# Variants of a minibinder against a Pseudovibrio Tir chaperone

The target is a Tir chaperone from Pseudovibrio.

Target sequence: MANQFNSMLTQLGEKWGLSLRLDQQNAVKLTDRHGTVWQLEYYPETGSFTFSGVIDCQIHSEEDYSFWLGLNRERDLMGYSYISVEDGLVHLECTLPADVLDAQQLGNLLENMSGLMVELVDYGAKGTLARSVPLQNGAGQTDGALMFLEV

Starting binder: SKPFEVVEIVLVRAGDREKLLLIAFFFDEERGSLIAALDIGYRAKFFNLTDPDQYREFLEAAKAEV

The predicted pose of the binder on its target:
């Protein structure tokens, strides 16, 4: 099972022009073109992999967690992905058996999640802004400090 | 074009301090540019190392992480 997943990663790396290999902890860290950092990890015990990235968002209340948790019901948006929380950090994550995908399908999944992360960051920023914005500045959009910027 | 790059472990020294930093390097063949994506947690900040001003900014950002 590990050899098959390593073979998938080798094929995908060749397509992408990079050396895609698991480390000694059966993981590899990737950065996408949007600046999101992702962890890809393989679990030999179950033959599954996880692809996970932290959603760049601000949590001010239980209501914010409820918003993110509620997205798990939006299956057209989320696809195979789900929202999880670890140590107070909100993750966009997917866990699947490695043997249900080939290298091309794995690549498509990872690229789709890269794009979805951008959408979720924007969606959360607009949702948070709309719900918690104090005073509006005239007739314009509320773009002030409540728009989330990550460095 | 590559949608991802592998994060590499880079030993960075600033004066008498040093630390292993996480950096992904993108090469833009169309522009001939080398892009460093410095991992600063759950996000990476991009620097075009072919641009002298951004190269200087990269060095300062890396120094700040050490």
């Amino acid at each position: 099972m590990a050899n098959q997943f390593n073979s998938m990663l080798t094929q995908l790396g060749e397509k992408w022009g990079l050396s895609l290999r698991l480390d000694q902890q059966n993981a590899v860290k990737l950065t996408d073109r949007h600046g999101t950092v992702w962890q890809l990890e393989y679990y030999p015990e179950t033959g599954s992999f996880t692809f996970s990235g932290v959603i760049d968002c601000q949590i001010h209340s239980e209501e914010d967690y409820s918003f993110w948790l509620g997205l798990n019901r939006e299956r057209d948006l989320m696809g195979y992905s789900y929202i999880s929380v670890e140590d107070g950090l909100v993750h966009l994550e997917c866990t699947l058996p490695a043997d249900v995908l080939d290298a091309q399908q794995l690549g498509n999944l990872l690229e789709n999640m890269s794009g979805l992360m951008v959408e979720l960051v924007d969606y959360g920023a607009k949702g948070t802004l709309a719900r918690s914005v104090p005073l509006q500045n005239g007739a314009g959009q509320t773009d002030g400090a409540l728009m989330f910027l990550e460095v | 074009s590559k949608p991802f790059e592998v994060v590499e472990i880079v030993l960075v020294r600033a004066g008498d301090r040093e630390k292993l930093l996480l950096i992904a390097f993108f090469f833009d063949e169309e522009r001939g540019s080398l892009i460093a994506a410095l991992d600063i947690g759950y996000r990476a900040k991009f620097f075009n190392l072919t641009d002298p001003d951004q190269y200087r900014e990269f060095l300062e950002a890396a120094k700040a992480e050490v």

All structures and changes in binding reported here come from prediction, not measurement.

## The target strand around Lys29 and its neighbors

The first mutant combines Glu5→Val, in the binder's first strand, with Val7→Gln in the following loop. The predicted effect on binding is detrimental, so the starting design remains the reference. Binder Glu5 and Val7 form backbone hydrogen bonds with target Thr31 and Lys29, respectively, and Val7 also rests against target Lys29 and Leu30. The mutant cannot be placed reliably on the target, and neither edit can be blamed individually.

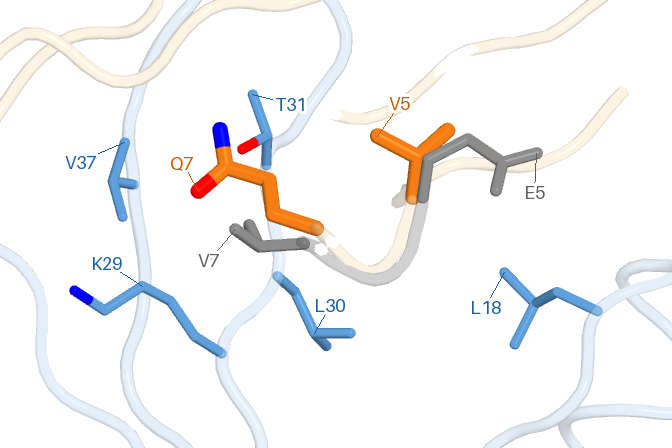
Glu5→Val and Val7→Gln overlaid on the reference pose near target Lys29, Leu30 and Thr31, with old side chains gray, new ones orange and target residues blue. Dashes in these pictures mark polar contacts in a single prediction; the discussion ignores those that don't recur across predictions.

If the binder is edited by Asp39→Gln, in its fourth strand, it is predicted to bind far less strongly. Asp39 forms a salt bridge with target Lys29 and lies against target Val37. No dependable complex emerges for the mutant, but a neutral amide would leave that lysine without its charged partner, which may contribute to the loss.

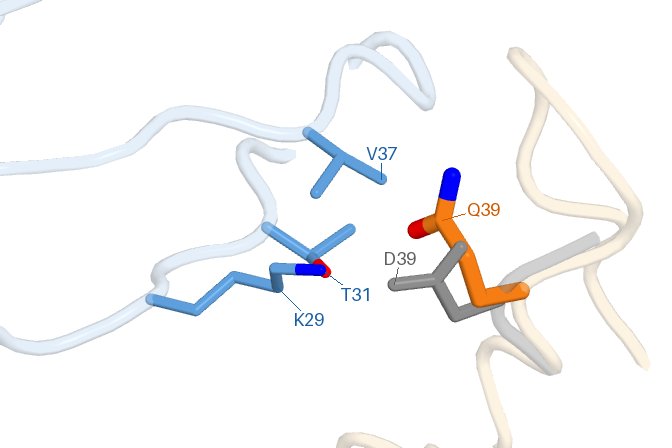
Asp39→Gln overlaid on the reference pose, with target Lys29, Thr31 and Val37.

The binder with both Asp39→Gln and the third-strand edit Leu22→Asp is a far stronger predicted hit than the reference. Leu22 only grazes target Lys29, whereas Asp22 forms a salt bridge with it. Binder Gln39 hydrogen-bonds to the same lysine and keeps the contact with target Val37, although binder Pro3 and Tyr42 lose backbone hydrogen bonds. Comparison with the preceding mutant shows that Asp22 makes the difference when Gln39 is present, plausibly by supplying the negative charge from a new position. This double mutant becomes the reference.

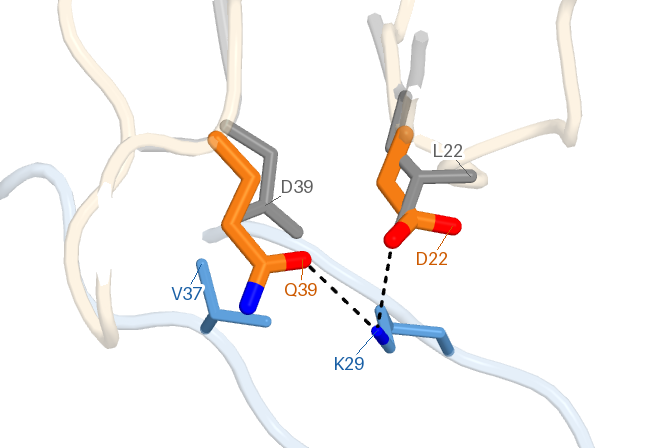
Leu22→Asp and Asp39→Gln beside target Lys29 and Val37.

The computed effect of Gln39→Tyr together with the loop edit Tyr42→Phe is strongly detrimental. Tyr39 hydrogen-bonds to target Thr31 instead of Lys29, while Phe42 keeps the contact with target Val54 and adds one with Asp56. The binder shifts, and its Arg43 leaves target His34 and Gly35 while gaining a salt bridge to Asp56. The new contacts apparently fail to repay those lost.

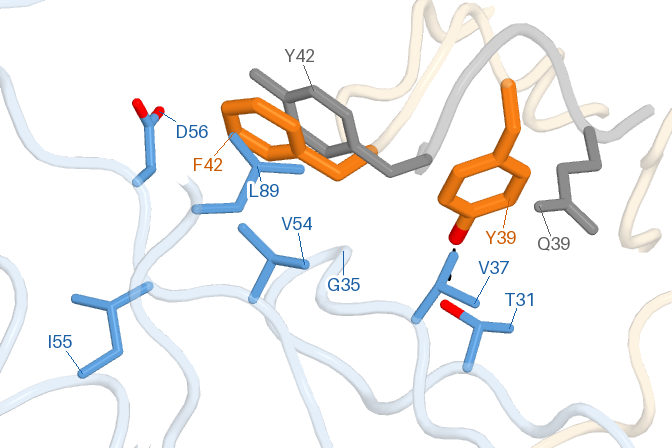
Gln39→Tyr and Tyr42→Phe among target Thr31, Val37, Val54 and Asp56.

## The pocket beside target Trp16 and Leu30

With Phe4→Tyr in its first strand, the binder is expected to bind far less strongly. Phe4 occupies a largely hydrophobic pocket formed by target Trp16, Leu30, Trp38, Phe51 and Leu110, along with Asp32, Glu111 and Ser114. The mutant's placement is uncertain; one possible reason is that the pocket offers the added hydroxyl too little room or no suitably positioned partner.

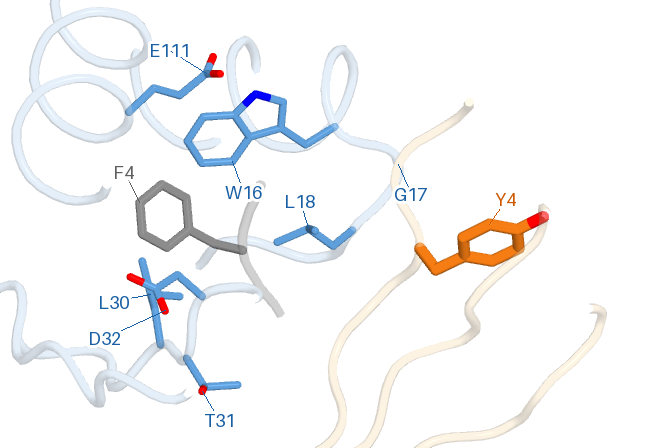
Phe4→Tyr overlaid on the reference pose near target Trp16, Leu30, Asp32 and Glu111.

The binder with Phe4→Trp is a far weaker predicted hit than the reference. The indole reaches the same target residues as the phenyl ring, so the pocket contacts alone do not explain the result. Nearby, binder Pro3 loses target Glu111, and a backbone hydrogen bond to target Arg33 passes from binder Lys2 to Pro3. These adjustments may reflect a strained fit of the larger ring.

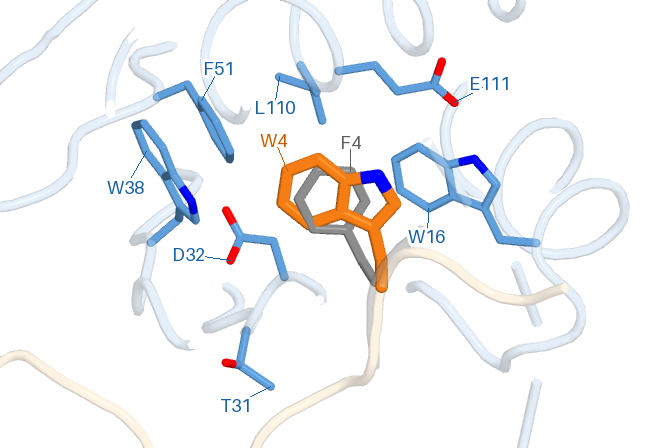
Phe4→Trp among target Trp16, Trp38, Phe51 and Leu110, with the reference binder overlaid on the mutant pose.

The modelled effect of pairing Phe4→Trp with Phe46→Ile, in the fifth strand, is strongly detrimental. In the reference, Phe46 lies against target Arg33 and Gly35. The mutant yields no trustworthy binding geometry. Isoleucine evidently does not rescue Trp4, but its own cost cannot be separated out.

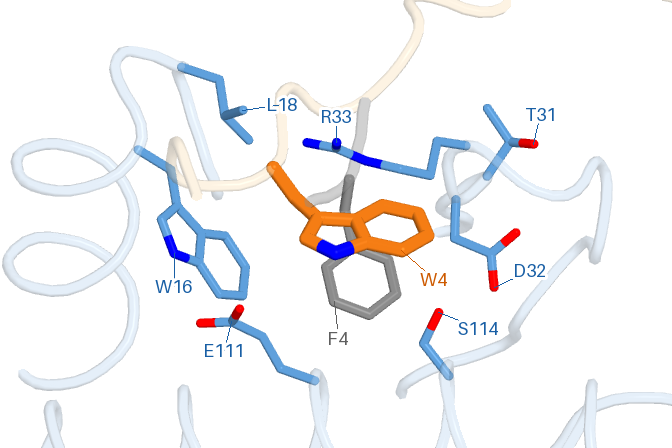
Phe4→Trp from the double mutant, overlaid on the reference pose near target Trp16, Asp32, Arg33 and Glu111.

If the binder is edited by Val6→Ala, in the first strand, and Tyr42→Asn, it is predicted to bind less strongly. Val6 sits against target Leu30, whereas alanine only skims target Leu18, Lys29 and Leu30. Asn42 retains the tyrosine's contact with target Val54. Both edits remove nonpolar surface, and either could account for the decline.

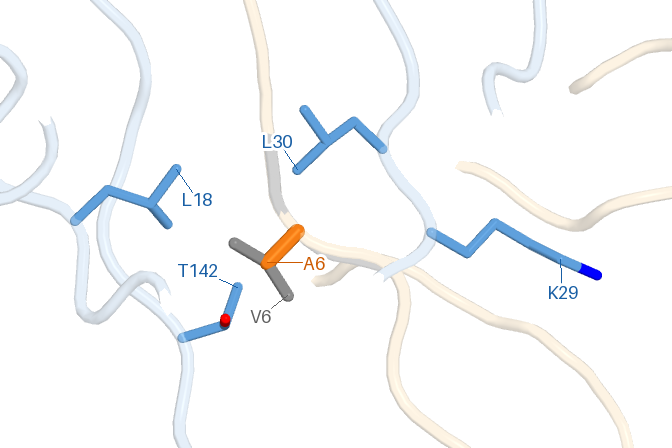
Val6→Ala near target Leu18, Lys29 and Leu30, with the reference binder overlaid on the mutant pose.

The binder with Phe4→Leu is computed to be a far weaker hit than the reference. Leucine still meets target Trp16, Leu30, Asp32 and Leu110, but no longer reaches Trp38, Phe51, Glu111 or Ser114. Binder Gln39 also loses its hydrogen bond to target Lys29. Hydrophobicity alone seems insufficient here without the reach and flat shape of a phenyl ring.

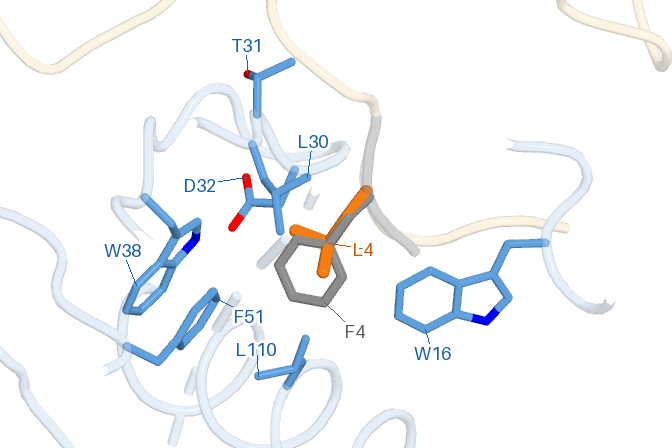
Phe4→Leu among target Trp16, Leu30, Trp38 and Phe51, with the reference binder overlaid on the mutant pose.

## The target turn around Gly35 and the binder's strands

The predicted effect of Arg43→Gln, in the fifth strand, is strongly detrimental. Arg43 hydrogen-bonds to the backbone of target His34 and to target Thr36, and lies across Gly35 between them. Glutamine is shorter and uncharged and may not span this turn, although the mutant's position is too uncertain to confirm that.

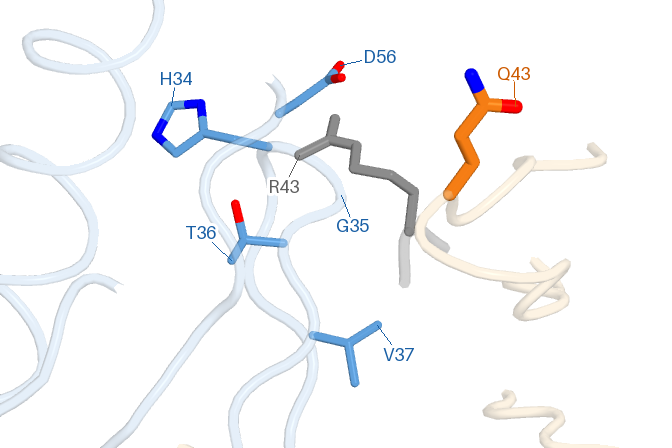
Arg43→Gln overlaid on the reference pose, with target His34, Gly35 and Thr36.

With Ile9→Pro in its second strand, the binder is expected to bind more strongly. Neither residue makes a persistent contact with the target, and the only contact lost is the hydrogen bond from the backbone of binder Lys2 to target Arg33. The contacts therefore do not explain the gain; proline may act indirectly by restricting the backbone. This mutant becomes the reference, carrying Pro9 forward with Asp22 and Gln39.

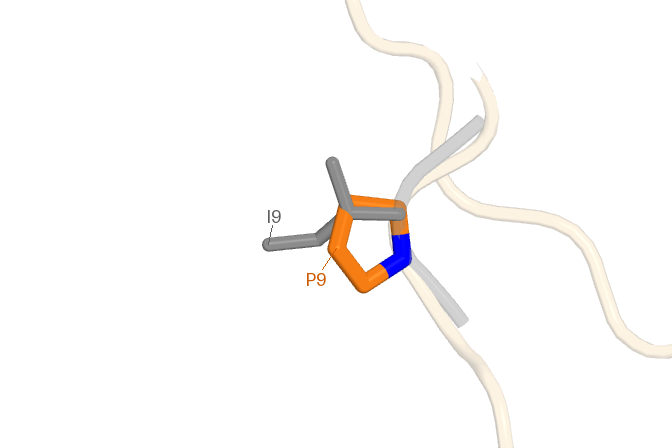
Ile9→Pro, with no target residue near enough to be drawn.

The binder with Val7→Ile and Asp22→Asn is a predicted hit comparable to the reference, which is retained. Ile7 preserves the valine's backbone bond and packing and also reaches target Val37. Asn22 touches target Lys29 without a salt bridge, and binder Gln39 loses its hydrogen bond to that lysine. Added packing may offset the polar losses, or the salt bridge may matter less in this background.

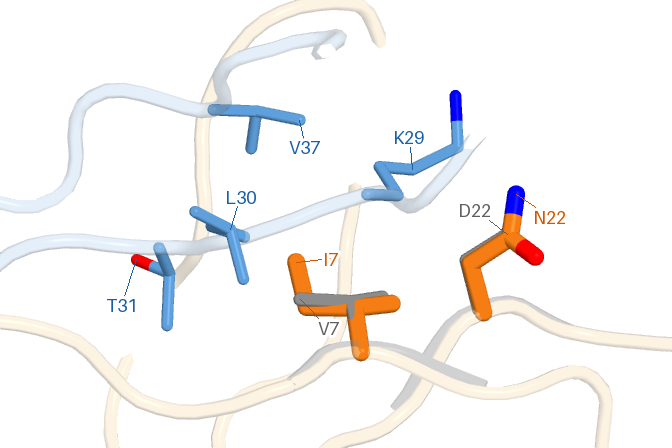
Val7→Ile and Asp22→Asn beside target Lys29, Leu30, Thr31 and Val37.

The computed effect of Arg43→Gln combined with Phe46→Arg is about neutral, and neither edit is kept. Gln43 only brushes the target turn, giving up the arginine's hydrogen bonds. Arg46 replaces the ring's contacts at target Arg33 and Gly35 with a hydrogen bond to the backbone of target Asp32. Because Arg43→Gln alone is so costly, Arg46 may compensate by holding the turn elsewhere, though Pro9 also distinguishes the two mutants.

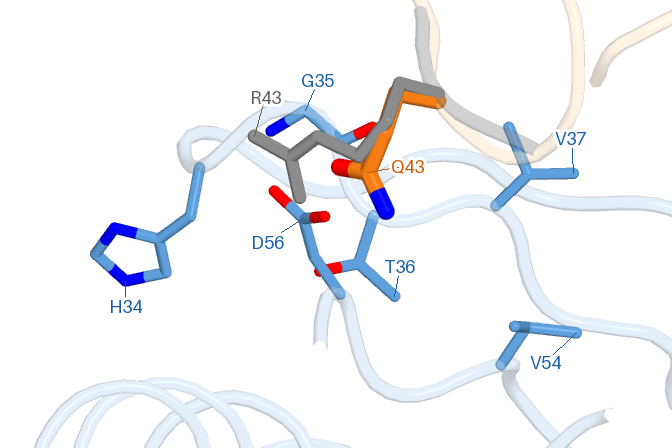
Arg43→Gln from the double mutant, near target His34, Gly35, Thr36 and Asp56.

## The pocket and the surface around target Thr31

If the binder is edited by Phe4→Thr and Val7→Leu, it is predicted to bind far less strongly. Of the pocket residues, the small, polar Thr4 contacts only target Trp16 and Asp32. Leu7 keeps the valine's contacts and adds target Val37, as isoleucine does. The underfilled pocket is the likelier cause, given the other replacements of binder Phe4, but neither edit is tested alone.

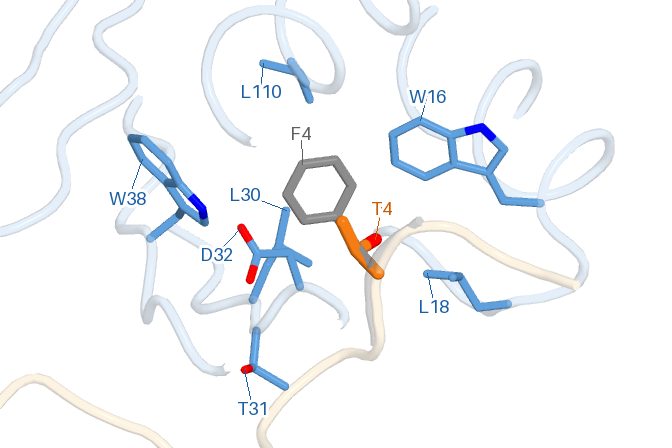
Phe4→Thr among target Trp16, Leu30, Asp32, Trp38 and Leu110.

The binder with Phe46→Val is a far weaker modelled hit than the reference. Phenylalanine covers target Arg33 and Gly35, whereas valine makes no lasting contact, and a new hydrogen bond from binder Arg43 to the backbone of target Gly35 does not make up for it. Together with the Arg46 mutant, this suggests that the position needs a side chain long enough to reach the turn.

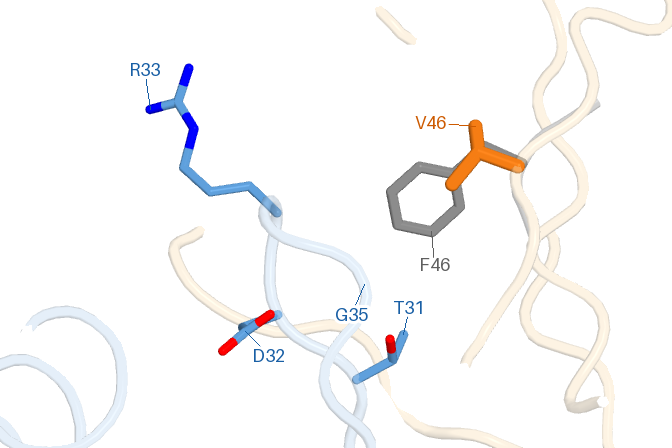
Phe46→Val near target Thr31, Asp32, Arg33 and Gly35.

The predicted effect of Ala24→Lys, in the third strand, is strongly detrimental. Alanine lies just within reach of target Thr31, while lysine finds no stable partner. Elsewhere, binder Lys2 loses target Trp16 and binder Val7 loses target Leu30. A long, charged side chain may be hard to accommodate here without loosening the neighboring interface.

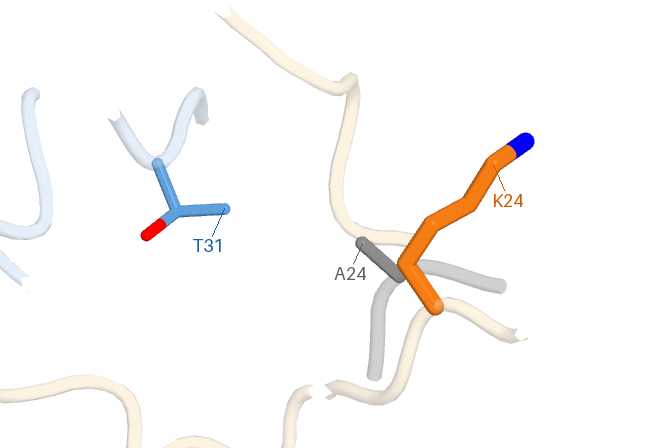
Ala24→Lys beside target Thr31.

## The target loops at Gly17 and Arg33 and their flanks

With Lys2→Glu in its N-terminal loop, the binder is expected to bind less strongly. Lys2 runs along target Trp16, Gly17 and Leu18 and hydrogen-bonds to the Gly17 backbone. Glu2 keeps target Trp16 but turns to target Arg33, forming a salt bridge and a backbone hydrogen bond as the binder shifts. A carboxylate cannot donate a hydrogen bond to a backbone carbonyl as lysine can, and the new ion pair appears not to compensate.

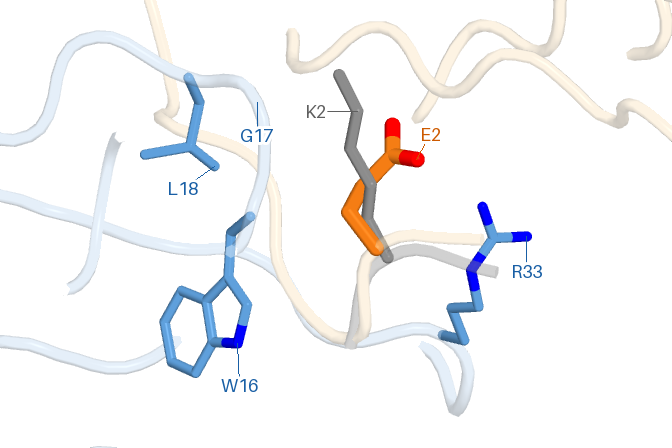
Lys2→Glu with target Trp16, Gly17, Leu18 and Arg33.

The binder with Ala44→Arg, in the fifth strand, is a far weaker predicted hit than the reference. Ala44 sits against target Gly35, and their backbones are hydrogen-bonded. Such a close approach may leave no room for arginine, although the mutant gives no reliable complex in which to check this.

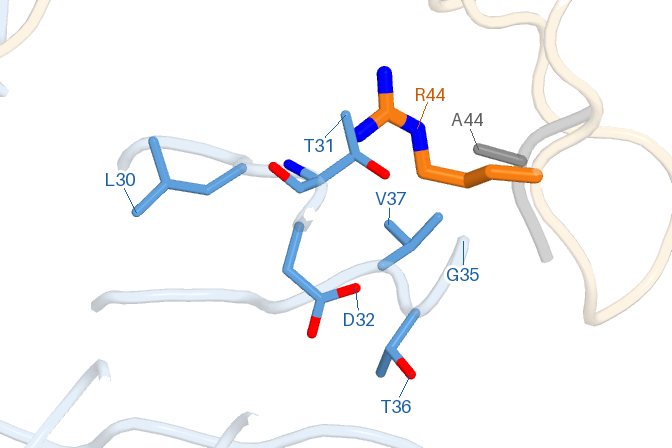
Ala44→Arg overlaid on the reference pose near target Thr31, Gly35, Thr36 and Val37.

The computed effect of Pro3→Val, in the N-terminal loop, together with Glu5→Tyr is strongly detrimental. Val3 keeps the proline's contact with target Glu111, loses target Trp16 and gains a backbone bond to target Arg33. Tyr5 preserves the backbone bond to target Thr31 and also leans against it. These modest changes do not readily explain so large a loss; removing the proline's rigidity next to binder Phe4 is one possibility.

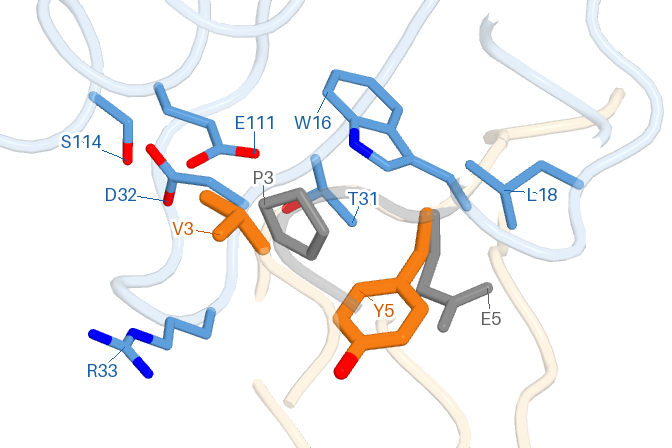
Pro3→Val and Glu5→Tyr near target Trp16, Thr31, Arg33 and Glu111.

## The interface as a whole

The best design in the series carries Ile9→Pro, Leu22→Asp and Asp39→Gln, and is predicted to bind far more strongly than the starting binder, with a confidently modelled interface.

Final binder: SKPFEVVEPVLVRAGDREKLLDIAFFFDEERGSLIAALQIGYRAKFFNLTDPDQYREFLEAAKAEV

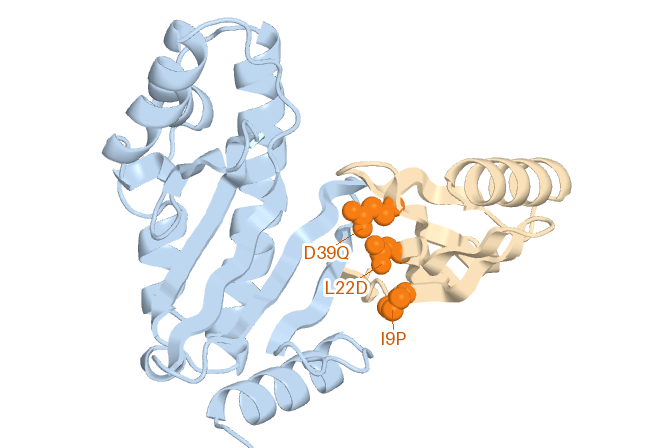
The final complex, with the target pale blue, the binder pale orange and the side chains that differ from the start as orange spheres.

The predictions most consistently favor phenylalanine at binder position 4, in the pocket lined by target Trp16, Leu30, Trp38, Phe51 and Leu110. Around it, they favor binder Lys2 against target Gly17 and backbone pairing of binder positions 5 and 7 with target Thr31 and Lys29. Support for binder Pro3 and for branched nonpolar residues at positions 6 and 7 comes only from double mutants.

At target Lys29, the favored arrangement is binder Asp22 with Gln39, although Asn22 is tolerated alongside Ile7. At the turn around target Gly35, the predictions favor a small residue at binder position 44, flanked by long side chains: Arg43 with Phe46, or comparably Gln43 with Arg46. Binder Pro9 is favored without a steady contact of its own.

The predictions argue against enlarging, shrinking or hydroxylating binder Phe4, placing long basic residues at positions 24 or 44, reversing the charge at position 2, shortening position 46 to valine, and combining Tyr39 with Phe42. They also disfavor glutamine in place of binder Asp39 or Arg43 unless another edit supplies a contact to the same part of the target.